How does a binder grip a surface where oily side chains, charged groups and the backbone of β-strands lie side by side? Polar groups that give up water need new partners, and nonpolar groups need a close fit. Here a nanobody faces that problem on a DUF2911 domain-containing protein from Bacteroidota. Every structure, and every gain, loss or draw in binding, is computed rather than measured.

Target sequence: MWGKRLLISAMFLSLLALVTTRAQEAAKPRPSPMAVTTVKYKDAYIKITYSQPLKRGREIFGSLVPYGQVWRLGANEATEITATKNISLNGFLLKAGTYSMFAIPQKDKWTIIINSELGLWGAYNYNYRLDVLRFDIPVQTTTGAIYEPFTLQFDQRNDVADLLILWDRIKLSIPVKFIN

Starting nanobody: DVQLVESGGGLVQPGGSLRLSCAASGRTLGTGATGWFRQAPGKAREFVVAILPAGYTADAVSLEGRFTISRDNAKNTVYLQINSLRPEDTAVYYCASPREGVRGSFNSPEGYAYWGQGTLVTVSS

Numbering runs sequentially along each chain, not by an antibody scheme. Each candidate is made from, and compared with, the best design so far.

Q: Suppose someone swaps in D59E in the binder's CDR2. Is that an upgrade for binding?

A: No, a predicted downgrade. Glu59 keeps the backbone hydrogen bond that Asp59 makes to target Leu93 and also packs against it. Binder Asn107 gains contact with target Phe135, but binder Ala58 leaves target Phe92, so the longer side chain may shift the loop.

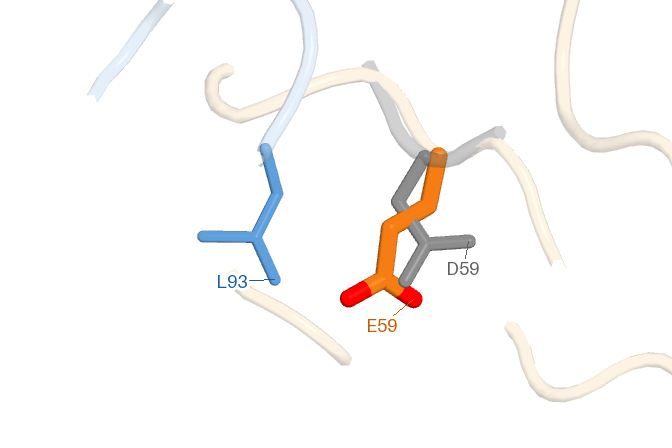
D59E beside target Leu93, with the old side chain gray, the new one orange and target residues blue. Throughout, dashed lines are the polar contacts of just the one model drawn; the description keeps to bonds found in a majority of the models.

Q: Is the L52R variant, also in CDR2, expected to keep, gain or lose binding?

A: It is likely to lose binding. Arg52 retains the leucine's contact with target Val132 and adds hydrogen bonds to the backbone of Asp131 and Val132. However, binder Pro53 and Ala58 lose their packing on target Arg129 and Phe92. Making room for arginine may cost more than its bonds repay.

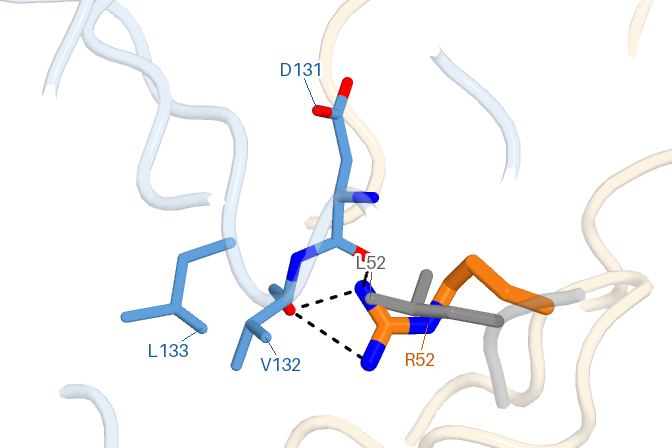
L52R with target Asp131, Val132 and Leu133.

Q: What is your best estimate: does G30Y in CDR1 strengthen, weaken or preserve binding?

A: It preserves it, by this estimate. Glycine and tyrosine both only graze target Arg129, so the ring seems to find little to grip. Gly30 stays.

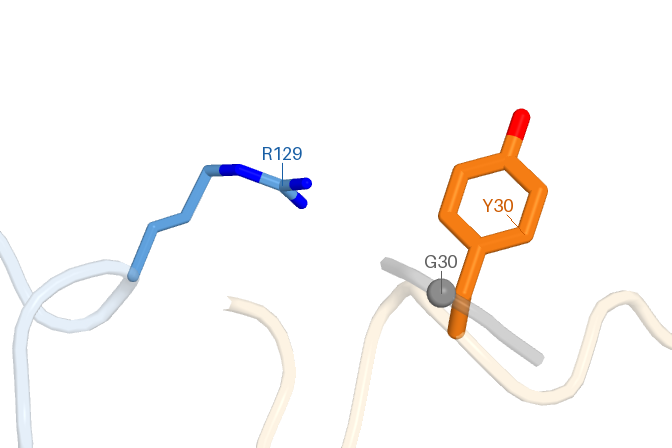
G30Y near target Arg129.

Q: Would swapping in A58Y in CDR2 be an upgrade?

A: No, a large predicted downgrade. Ala58 rests against target Phe92, whereas the tyrosine variant cannot be placed reliably on the target. A spot that suits a methyl group probably has no room for a ring.

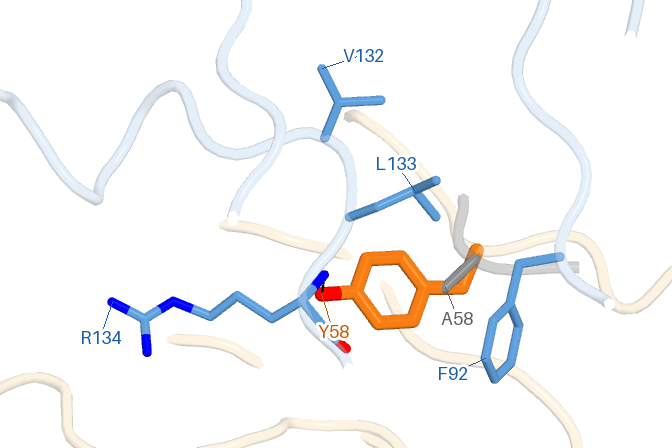
A58Y with target Phe92, Val132, Leu133 and Arg134.

Q: Should we expect Y56V in CDR2 to keep, gain or lose binding?

A: It is likely to lose a great deal. Tyr56 lies against target Ser116 and Val132, and with valine no dependable pose emerges. The short, branched side chain presumably cannot span the same surface.

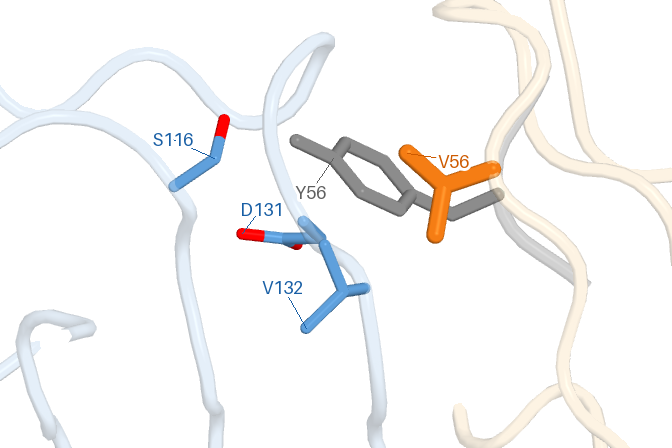
Y56V with target Ser116, Asp131 and Val132.

Q: Does R103W in CDR3 strengthen, weaken or preserve binding, at your best estimate?

A: It weakens it, by this estimate. Arg103 packs on target Tyr128, and its backbone hydrogen-bonds to target Arg134. Tryptophan packs on both but gives up that bond, and binder Ala58 slips off target Phe92. The rigid indole may be an awkward fit.

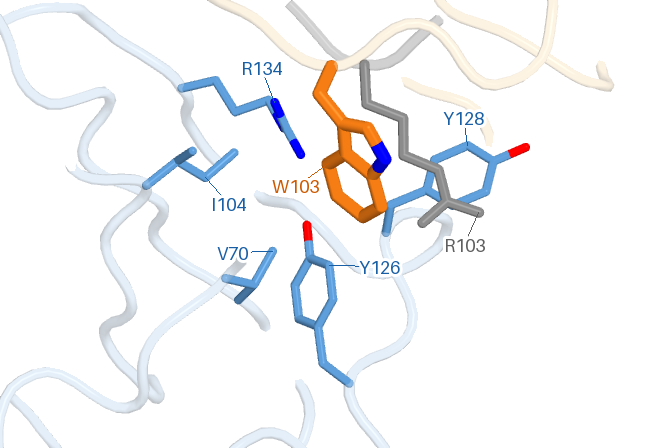
R103W with target Ile104, Tyr126, Tyr128 and Arg134.

Q: Suppose T31S goes into CDR1. Is that an upgrade?

A: No, the prediction is more of a wash. Thr31 merely brushes target Tyr128 and Arg129, and serine brushes only Arg129. The methyl group apparently matters little, and the replacement is not kept.

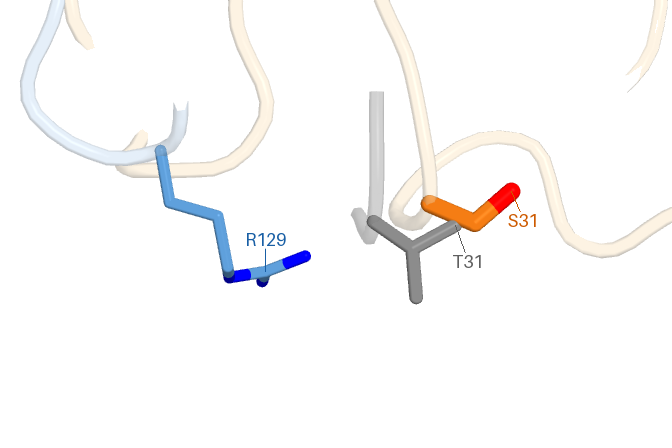
T31S near target Arg129.

Q: Is T31D, at the same position, expected to keep, gain or lose binding?

A: It is likely to gain binding. A glancing contact becomes a salt bridge between Asp31 and target Arg129. Since neutral serine makes little difference, the negative charge is the probable cause. This becomes the best design so far.

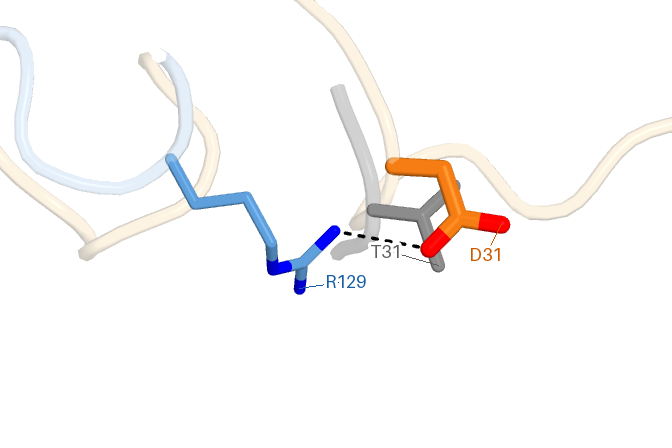
T31D beside target Arg129.

Q: Can you estimate whether P98Q+S105A+F106Y, all in CDR3, strengthens, weakens or preserves binding?

A: It weakens it greatly, by this estimate. Position 98 has no stable target contact before or after. Ala105 touches target Phe135 and Asp136 but lacks the serine's hydrogen bond to Asp136. Tyr106 keeps the phenylalanine's hold on target Leu133 and Arg134 but leaves Phe92. Binder Gly104 loses its backbone bond to Arg134, while binder Tyr56 gains a hydrogen bond to target Ser116. No single replacement can be blamed.

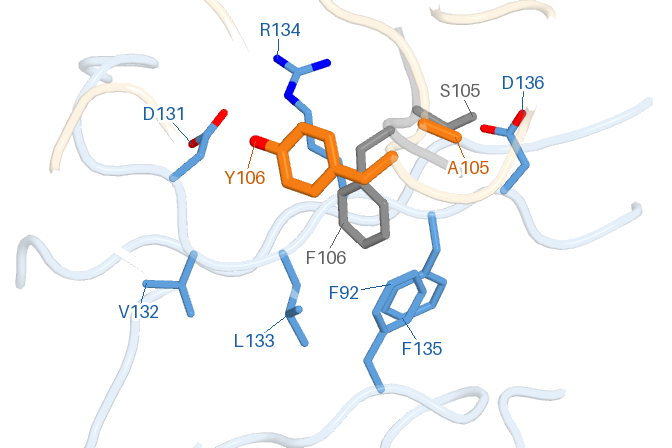
S105A and F106Y with target Phe92, Leu133, Arg134, Phe135 and Asp136.

Q: If someone swaps in V102S in CDR3, is that an upgrade?

A: No, a predicted downgrade. Neither valine nor serine touches the target consistently, so the contacts do not explain this result.

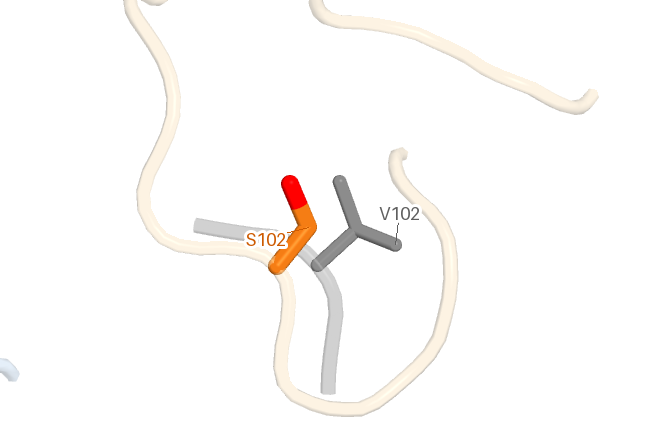
V102S, with no target residue close enough to draw.

Q: Is P98Q+R103L+F106Y in CDR3 expected to keep, gain or lose binding?

A: It is likely to gain binding. Gln98 now hydrogen-bonds to target Arg134. Leu103 lacks the arginine's backbone bond but extends its packing from target Tyr128 to Ile104, Tyr126 and Arg134, a largely nonpolar patch that it may fit better than tryptophan does. Tyr106 leaves target Phe92, keeps Leu133 and Arg134, and adds a hydrogen bond to Arg134. The backbones of binder Gly101 and Val102 also bond to target Tyr128 and Arg134, respectively.

P98Q and F106Y fare badly alongside S105A, so context matters, and the credit belongs to the combination. All three replacements are carried forward.

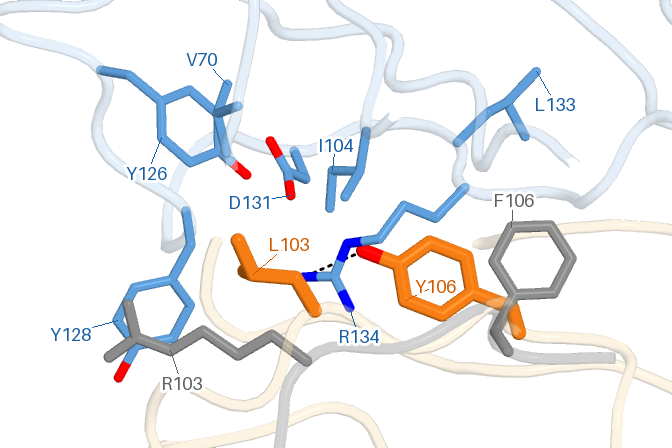
R103L and F106Y with target Ile104, Tyr126, Tyr128, Leu133 and Arg134.

Q: By your estimate, does L52V+L103D+Y106D, spanning CDR2 and CDR3, strengthen, weaken or preserve binding?

A: The estimate is a severe weakening. No trustworthy pose remains to show what replaces the packing of Leu52 on target Val132, Leu103 around target Tyr128, and Tyr106 on target Leu133 and Arg134. Putting carboxylates against nonpolar surface is plausibly costly, though the three effects cannot be separated.

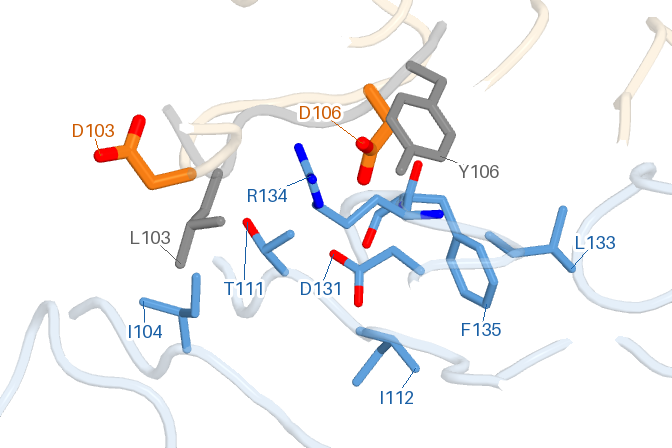
L103D and Y106D laid onto the earlier design's pose, with target Ile104, Leu133, Arg134 and Phe135.

Q: Suppose someone swaps in L52A in CDR2. Is that an upgrade?

A: Yes, a predicted upgrade. Leucine's packing on target Val132 gives way to a faint touch on Asp131, and binder Tyr106 loses its added hydrogen bond to target Arg134. These losses do not explain a gain. Perhaps a small residue lets CDR2 settle more comfortably, which would also fit the result with arginine. Ala52 joins the best design so far.

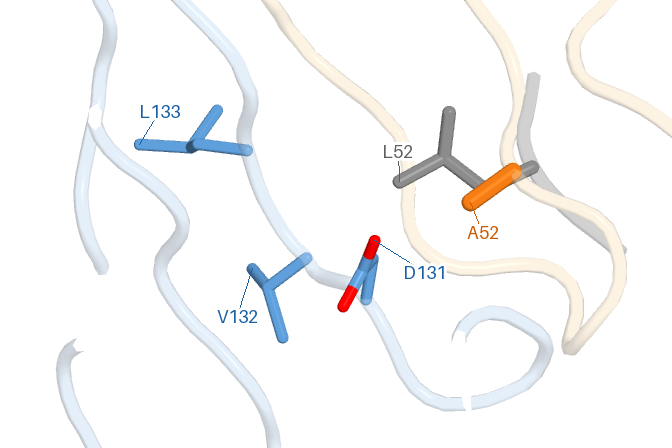
L52A with target Asp131, Val132 and Leu133.

Q: Do you expect N107D in CDR3 to keep, gain or lose binding?

A: It is likely to keep it. Asparagine and aspartate are similar in shape and both rest on target Phe92, so the charge seems to matter little. Asn107 stays.

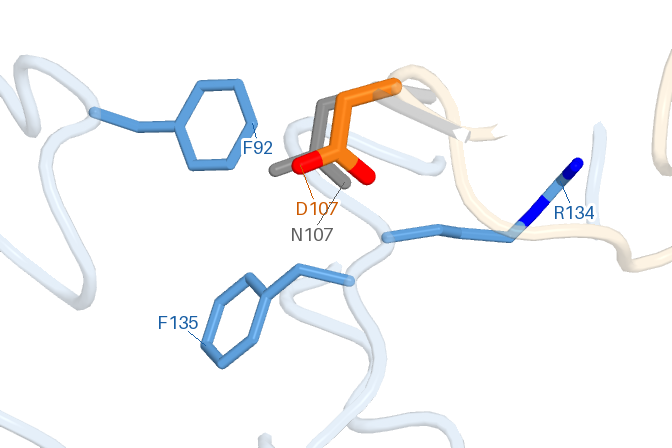
N107D with target Phe92, Arg134 and Phe135.

Q: What is your estimate for Y56L+S105L+Y106D, across CDR2 and CDR3: stronger, weaker or preserved binding?

A: Much weaker, by this estimate. Beforehand, Tyr56 bonds to target Ser116 and packs on Val132, Ser105 meets target Phe135, and Tyr106 holds target Leu133 and Arg134. Afterwards, the binder has no convincing placement. Losing both aromatic rings is a plausible cause, but the bulkier residue at 105 may contribute.

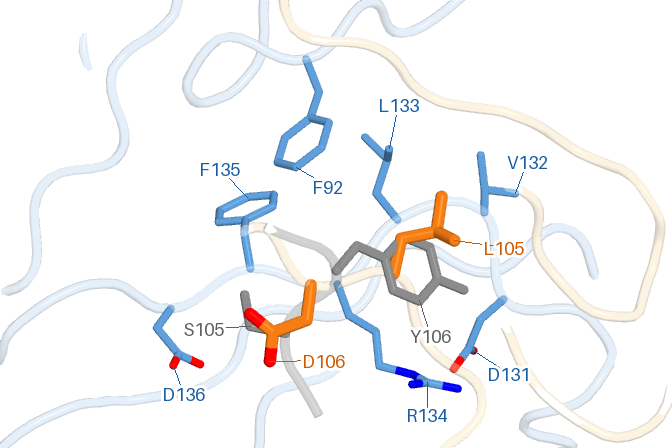
S105L and Y106D laid onto the earlier design's pose, with target Phe92, Leu133, Arg134 and Phe135.

The best design overall carries T31D+L52A+P98Q+R103L+F106Y. It is predicted to bind far better than the starting nanobody, with a confidently modelled interface.

Final nanobody: DVQLVESGGGLVQPGGSLRLSCAASGRTLGDGATGWFRQAPGKAREFVVAIAPAGYTADAVSLEGRFTISRDNAKNTVYLQINSLRPEDTAVYYCASQREGVLGSYNSPEGYAYWGQGTLVTVSS

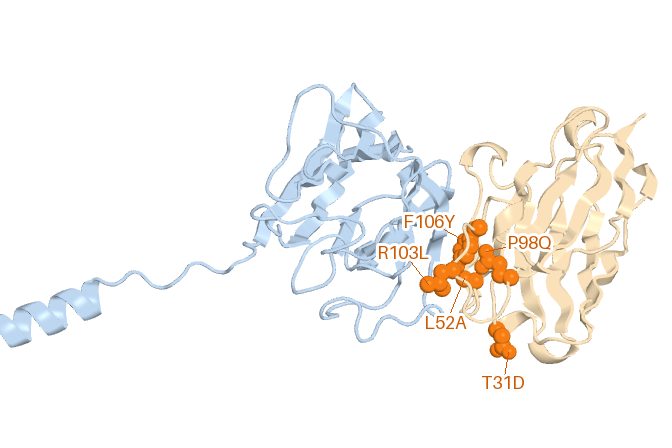
The whole final complex, with the target pale blue, the binder pale orange and side chains that differ from the start as orange spheres.

So what does this target want? The predictions favor backbone pairing supported by well-fitted side chains. Binder Asp59 and framework Val61 pair with target Leu93 and Gly91, Ala54 pairs with target Arg129, and Tyr106 with target Arg134. Binder Phe47, Ala58, Val61 and Asn107 gather around target Phe92.

On the binder, they favor an acid at 31 facing target Arg129, small residues at 52 and 58, and tyrosine at 56. In CDR3 they favor glutamine at 98, leucine at 103 and tyrosine at 106 as a set built around target Arg134, with Val102 and Ser105 retained. Positions 30 and 107 tolerate the replacements tried.

The predictions argue against bulk at 52 or 58, valine at 56, glutamate at 59, serine at 102, tryptophan at 103, and the combinations that put aspartate at 103 or 106. An added contact can come at the expense of its neighbors, so judge each replacement by the whole interface.